# Mutating a nanobody against glutathione S-transferase

The starting design is a nanobody that rests its three CDR loops and part of its framework against a loop-rich patch of a glutathione S-transferase from Myxococcota. Every structure and binding effect described here is a computed prediction, not a measurement.

Target (possibly one domain of the protein): MSLVFYYAPMSTAVTVSWALEELGIPYEKVEIDLKARDQDKRGYRALNPNGKVPLLVHDGVPIFESAAIMMHLGETFGVERDLFPPPGLERAGAFKWLVWTNVSLGGAVARFLHNTSAQVPEERRSAKEGEVARADVETHLGILEAELADKRFLVGGTFSLADLHLASFVRFITIVGFATERWPNLHAWLERCTSRPAHTRSRAA

Starting nanobody: QVQLQESGGGLVQAGGSLRLSCAASGSISDVNRAGWYRQAPGKQREFVAISKNGEINYAGSVKGRFTISRDNAKNTVYLQMNSLEPEDTAVYYCNVKWGDRLYWGQGTQVTVSA

In silico complex, binder last:
């Protein structure tokens, strides 16, 4: 069995690093130098036509998109480790939150960053669009806050890769300016997720 | 610290039954999750039955033929296997989860002859 994980430091690929540490399975890491434009080279593009990280290659099969990587890792390795629900409605719940994280929350965050980041030329930014996107991010955090009012974790009563994936994104957005203390259930849930030893190990690696 | 020991495997003819036991070295009354898995030669390990929070899930290939149960007084998790088929031939593993830790047995061989 071969797992090769392609990543870059200080990228969204840290979500996959954390998942692999939680699973405790052997894997190889391959660093992609984004400044050297390794992601544009023909060899990498043959594996991931989007030219992005993360990328997971399992027995020669390339898998991109962090939600898809979480689904694959969860179905293949997570069930026996109690990190992913078996087939059934709880698994449908895990799929829902994995996709929601990328599409709904991630879409709002991407619009916010596009309009507020100094890395984007001023003529491509809109202060009004940034305000709308900030409100959209806060609306999505409110949805998560309400969901966590009577749950410790998103599905199945215990921590899963759905929590891991979403917690990674929420942690990122606190760094870019969304303090979570305004949402006490979400804040407590984030602390529960990120206090796990595997999260600490994934940051050290 | 918990140790798990499987027993009850062996050779059986198709259509027969076996009961696997997974004896724990400590109390299982606080076990969050118990499960049975199997690995046939040349195949990946697959789940067979999982009991978690009062809910039970079976792999489609064994549903209706296999039953997971446990006896807290004996600190034992069971897998009752009925209507056995040659395709059920595998090493069977149990695991349990106490708190945040998973514990595995070493496996017991089940061989179903035609």
């Amino acid at each position: 069995m071969s797992l090769v994980f392609y990543y870059a430091p200080m990228s969204t690929a840290v979500t996959v690093s954390w998942a692999l540490e939680e699973l405790g399975i052997p894997y190889e890491k391959v660093e992609i130098d984004l400044k050297a434009r390794d992601q544009d080279k023909r060899g990498y593009r043959a594996l991931n036509p989007n030219g992005k990280v993360p990328l997971l290659v399992h027995d020669g099969v390339p898998i991109f998109e962090s939600a898809a990587i979480m689904m694959h890792l969860g179905e293949t390795f997570g069930v026996e480790r109690d990190l992913f629900p078996p087939p059934g409605l709880e698994r449908a719940g895990a799929f829902k939150w994995l996709v929601w994280t990328n599409v709904s929350l991630g879409g709002a965050v991407a619009r916010f960053l596009h309009n507020t980041s100094a890395q984007v030329p001023e003529e491509r930014r809109s202060a009004k669009e940034g305000e709308v996107a900030r409100a959209d991010v806060e609306t999505h955090l409110g949805i998560l806050e309400a969901e966590l009012a009577d749950k410790r974790f998103l599905v199945g009563g215990t921590f899963s890769l759905a929590d891991l994936h979403l917690a990674s994104f929420v942690r990122f957005i606190t760094i870019v300016g969304f303090a979570t203390e305004r949402w006490p259930n979400l804040h407590a849930w984030l602390e529960r997720c990120t206090s796990r030893p595997a999260h600490t190990r994934s940051r050290a690696a | 610290q918990v140790q798990l020991q499987e027993s009850g495997g062996g050779l059986v003819q198709a259509g027969g039954s076996l009961r696997l036991s997974c004896a724990a070295s400590g109390s299982i009354s606080d076990v969050n999750r118990a499960g049975w898995y199997r690995q046939a030669p040349g195949k990946q390990r697959e789940f067979v039955a999982i009991s978690k929070n009062g809910e039970i899930n079976y792999a489609g290939s064994v549903k209706g033929r296999f039953t997971i149960s446990r006896d807290n007084a004996k600190n034992t998790v069971y897998l009752q296997m009925n209507s056995l088929e040659p395709e059920d031939t595998a090493v069977y593993y149990c695991n349990v989860k106490w708190g945040d830790r998973l514990y595995w047995g070493q496996g017991t061989q089940v061989t179903v002859s035609a």

Numbering runs sequentially along each chain and follows no antibody scheme. Nanobody residues R33, K52 and K97 form salt bridges with target D82, while nanobody Y37, R45, N95 and W104 surround target E80. The nanobody's F47, I50 and N57 lie against target P86. Each mutant is built on and compared with the template, the best design so far.

## 1. E55K

Problem: How does the CDR2 mutation E55K fare?

Solution: It outperforms the starting design in silico and becomes the template. E55 holds a negative charge near E90, on a target helix, whereas lysine forms a salt bridge there. Turning repulsion into attraction probably explains the gain.

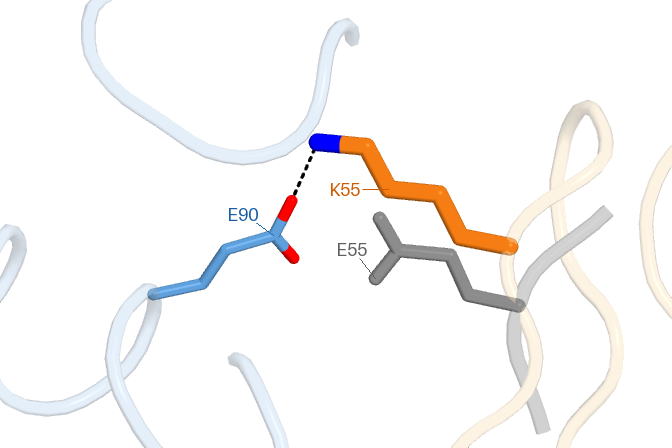
E55K beside target E90, with the old side chain gray, the new one orange and target residues blue. Each close-up shows one of several predicted models, with close polar atoms joined by dashes; the text goes by what most predictions agree on, which may be fewer bonds.

## 2. K55P and K97R

Problem: What happens with K55P in CDR2 and K97R in CDR3?

Solution: The mutant underperforms badly in silico, with no reliable placement on the target. Proline cannot keep the salt bridge to target E90, and arginine, though positive, may fit target D82 less well than lysine. Either mutation could be responsible.

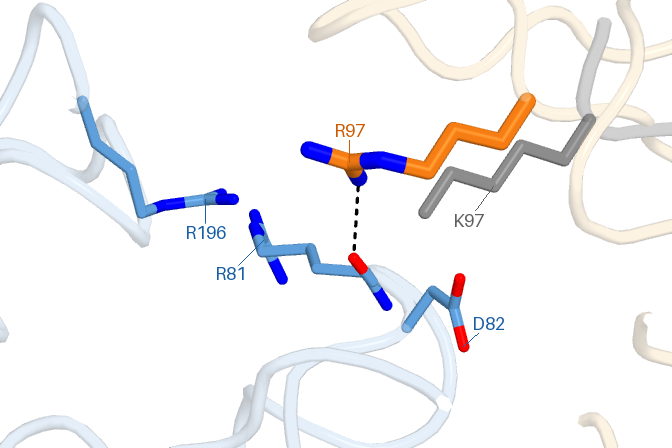
K97R with target R81, D82 and R196.

## 3. K97Y

Problem: What does K97Y do on its own?

Solution: In silico it greatly underperforms the template, and its position on the target is uncertain. K97 lies against target D82 and pairs with its charge. Tyrosine is bulky and neutral, so it presumably gives up that attraction.

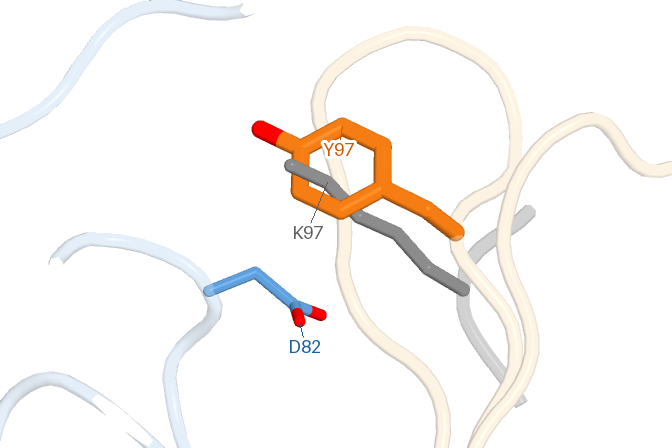
K97Y with target D82.

## 4. R33S

Problem: How does R33S, in CDR1, compare with the template?

Solution: It underperforms by a wide margin in silico, yielding no dependable complex. R33 forms a salt bridge with target D82 and a hydrogen bond to the backbone of target V79. Short, uncharged serine is unlikely to replace either.

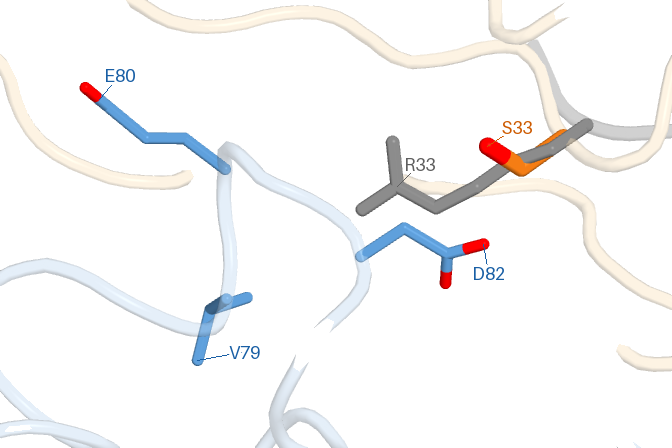
R33S with target V79, E80 and D82.

## 5. N53L and N57F

Problem: What follows from pairing N53L and N57F in CDR2?

Solution: The pair strongly outperforms the template in silico, and both mutations are kept. N53 only grazes target G156 and T158, whereas leucine settles against target G157. Phenylalanine, like the asparagine it replaces, meets target P86, and aromatic rings generally suit proline. Better nonpolar contact may outweigh the loss of nanobody K52's hydrogen bond to the target G156 backbone, though this mutant cannot apportion the credit.

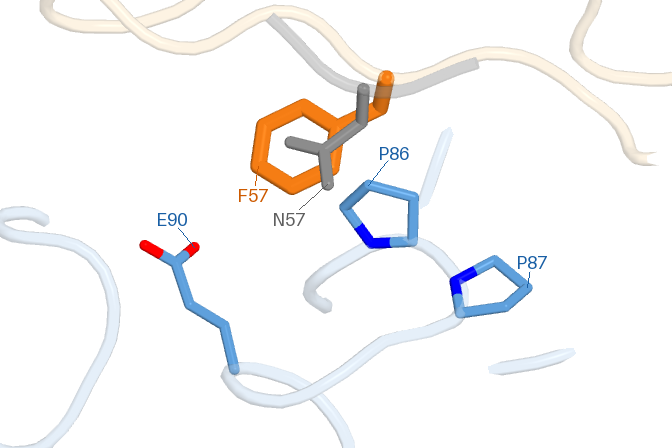
N57F with target P86, P87 and E90.

## 6. K52L

Problem: What is the effect of K52L in CDR2?

Solution: This mutant underperforms severely in silico and cannot be placed with confidence. K52 makes a salt bridge with target D82 and a hydrogen bond with target T158. Leucine's hydrocarbon side chain can make neither, which likely explains the drop.

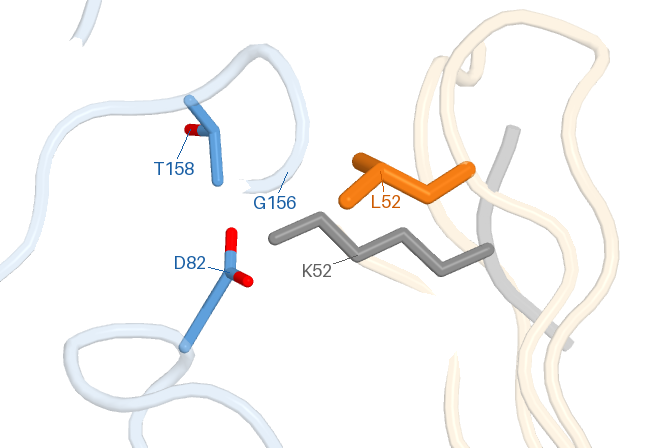
K52L with target D82, G156 and T158.

## 7. L102E

Problem: How does the design respond to L102E in CDR3?

Solution: It heavily underperforms in silico, with no clear binding arrangement. L102 rests against target R81, so glutamate might seem a natural partner. However, target E80 and D82 flank that arginine and may repel an added acid.

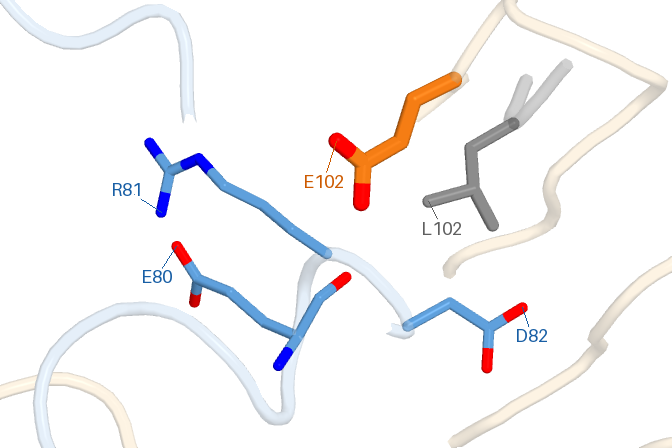
L102E with target E80, R81 and D82.

## 8. L53H

Problem: Where does L53H, in CDR2, leave the design?

Solution: The mutant underperforms sharply in silico. Leucine's contact with target G157 disappears, and the more polar histidine merely brushes target T158. This suggests that snug nonpolar contact with this target loop matters in its own right.

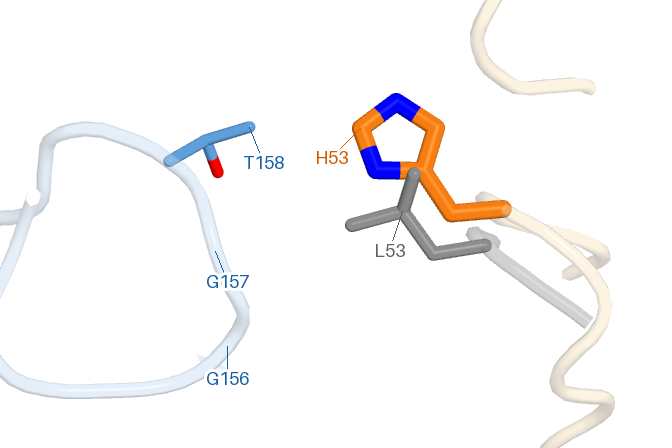
L53H with target G156, G157 and T158.

## 9. I28L and R101E

Problem: What comes of I28L in CDR1 with R101E in CDR3?

Solution: The mutant roughly matches the template in silico and is not adopted. Neither position touches the target consistently, before or after, which may be why even a charge reversal is tolerated.

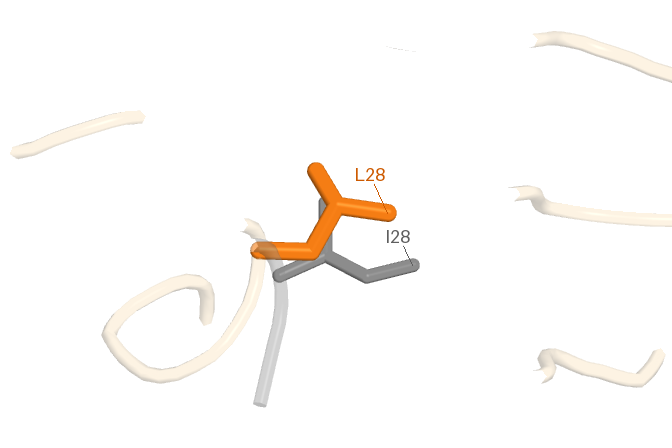
I28L, with no target residue close enough to draw.

## 10. L102P

Problem: How does the CDR3 mutation L102P perform?

Solution: By a large margin, it underperforms in silico, and no trustworthy complex emerges. Proline probably cannot reproduce leucine's contact with target R81, and its ring may also distort the nanobody backbone.

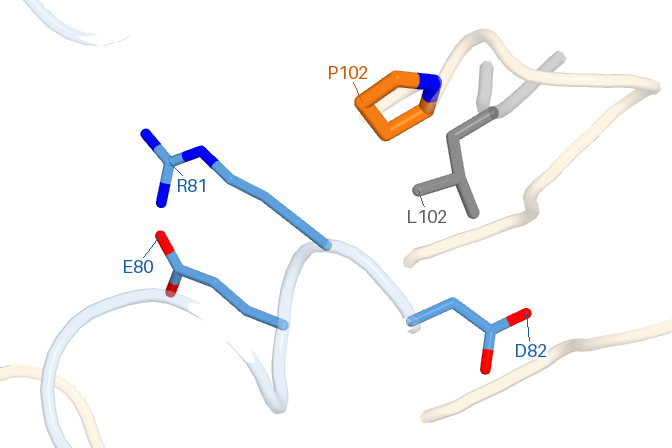
L102P with target E80, R81 and D82.

## 11. K52I and K55E

Problem: What do K52I and K55E do together in CDR2?

Solution: They greatly underperform the template in silico, leaving the nanobody's placement unresolved. Isoleucine lacks the amine that engages target D82 and T158, and glutamate restores a charge that would repel target E90. Both plausibly contribute.

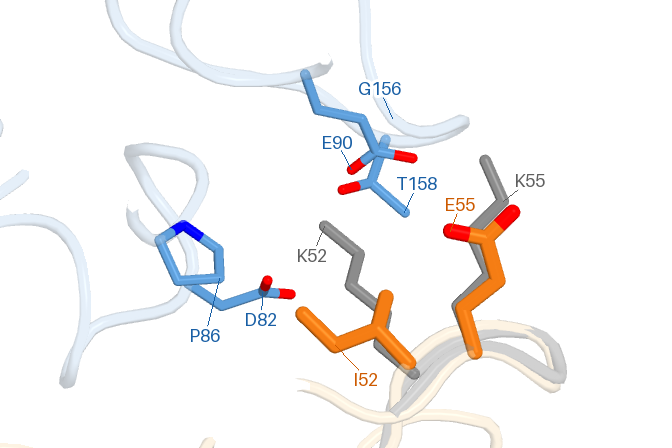
K52I and K55E laid onto the template's pose, with target D82, P86, E90, G156 and T158.

## 12. K52T and K97R

Problem: What happens when K52T accompanies K97R?

Solution: In silico the mutant underperforms badly and finds no convincing fit. Both original lysines pair with target D82. Threonine removes one charge and arginine reshapes the other, but the cost of K97R itself cannot be separated out.

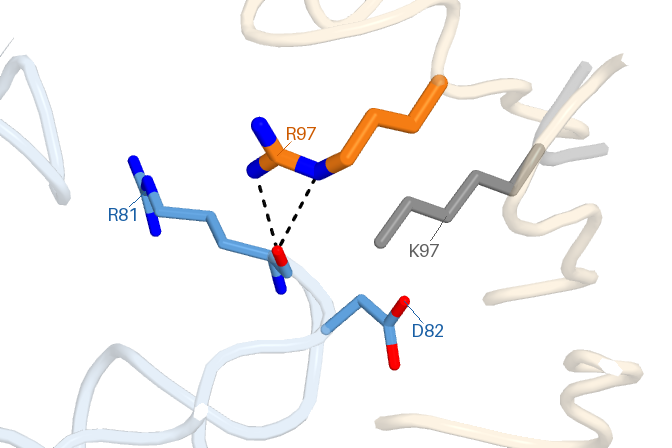
K97R with target R81 and D82.

## 13. L53T and L102K

Problem: How do L53T in CDR2 and L102K in CDR3 fare?

Solution: The combination underperforms steeply in silico, without a reliable complex. It replaces the leucines that lie against target G157 and R81. Threonine may be too short for the former, and lysine may be repelled by the latter.

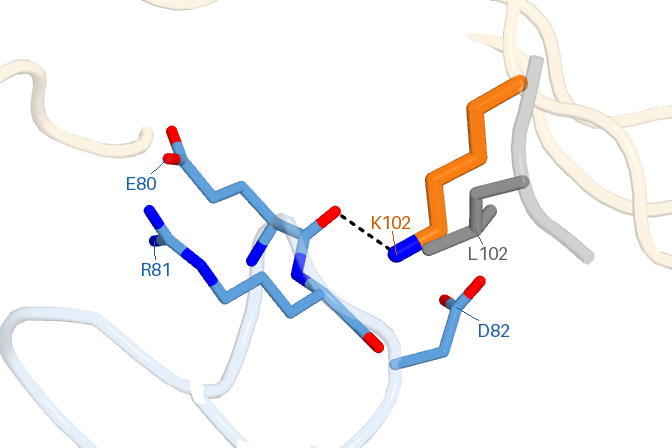
L102K with target E80, R81 and D82.

## 14. K52I and L53G

Problem: What results from the neighboring mutations K52I and L53G?

Solution: This pair severely underperforms in silico, and its binding geometry is uncertain. Isoleucine cannot supply lysine's polar bonds to target D82 and T158, while glycine has no side chain to set against target G157. Either loss might suffice.

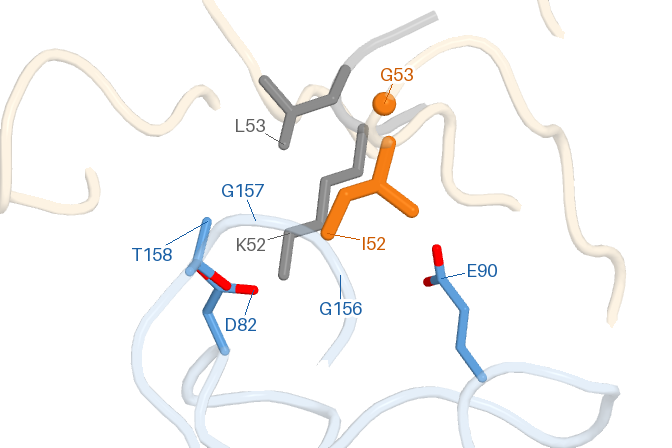
K52I and L53G with target D82, E90, G156, G157 and T158.

## 15. K97H

Problem: How does K97H, in CDR3, compare with the template?

Solution: It underperforms by a wide margin in silico. Histidine still touches target D82, but a hydrogen bond replaces the salt bridge. Nanobody R33 gains a hydrogen bond to the target E80 backbone, without rescuing the mutant. Since histidine is mostly neutral, this result and K97Y both suggest that position 97 needs a positive charge.

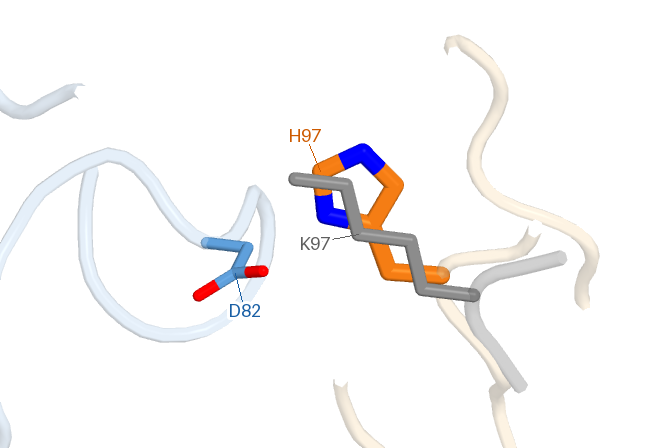
K97H with target D82.

## 16. I50L and W98F

Problem: What is the effect of I50L in CDR2 with W98F in CDR3?

Solution: The mutant outperforms the template in silico, and both mutations are carried forward. Leucine meets target P86 just as isoleucine does, and position 98 has no lasting target contact in either form. The contacts do not explain the gain or show which mutation provides it.

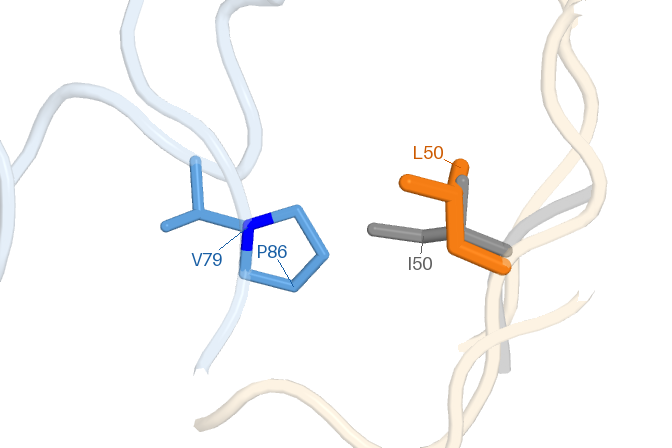
I50L with target V79 and P86.

## 17. R33P and G99D

Problem: What follows from R33P in CDR1 with G99D in CDR3?

Solution: In silico, the mutant underperforms. Proline only skims target D82, losing arginine's salt bridge there and its hydrogen bond to target V79. Position 99 makes no steady contact either way, so R33P is the likelier cause. The contacts leave unclear why the drop is smaller than with R33S.

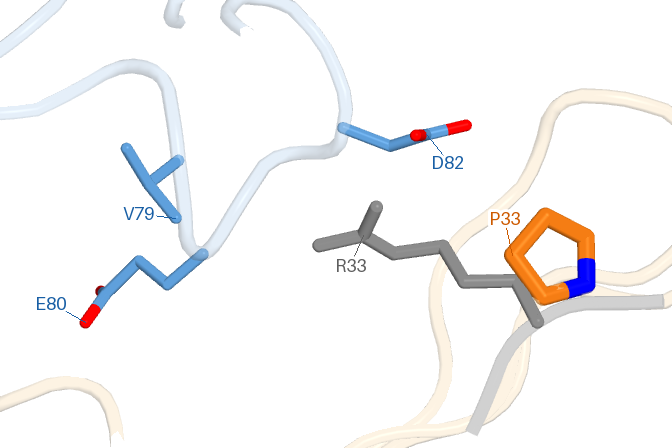
R33P with target V79, E80 and D82.

## The final design and what the target favors

The best design is mutant 16, which carries I50L, N53L, E55K, N57F and W98F. It far outperforms the starting design in silico, and its interface is predicted with confidence.

Final nanobody: QVQLQESGGGLVQAGGSLRLSCAASGSISDVNRAGWYRQAPGKQREFVALSKLGKIFYAGSVKGRFTISRDNAKNTVYLQMNSLEPEDTAVYYCNVKFGDRLYWGQGTQVTVSA

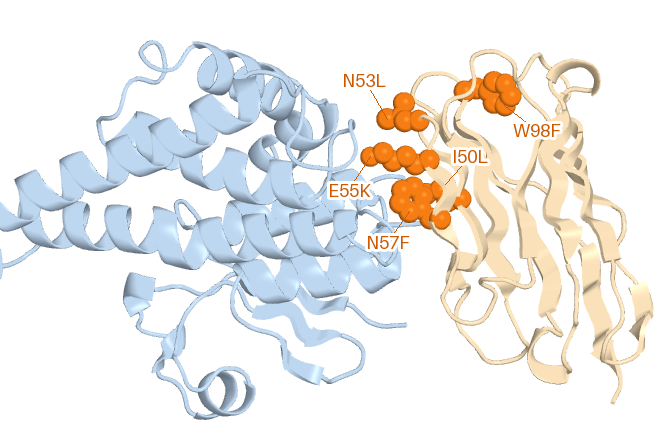
The final complex, with the target pale blue, the nanobody pale orange and side chains that differ from the start as orange spheres.

The predictions favor positive side chains facing the target's acids: nanobody R33, K52 and K97 around target D82, and nanobody K55 opposite target E90. Beside these, they favor nonpolar contact, with nanobody L50 and F57 on target P86, nanobody L53 on target G157 and nanobody L102 on target R81. In the final complex, nanobody F57 also touches target E90.

Nanobody Y37, R45, N95 and W104 hold target E80, and nanobody F47 covers target V79, P86 and P87. No mutant tests alternatives at those positions.

The predictions argue against removing any positive charge around target D82, even when a hydrogen bond takes its place. On the nanobody, they also disfavor an acid at position 55, polar or charged replacements for L53 and L102, and proline at the contact positions tested.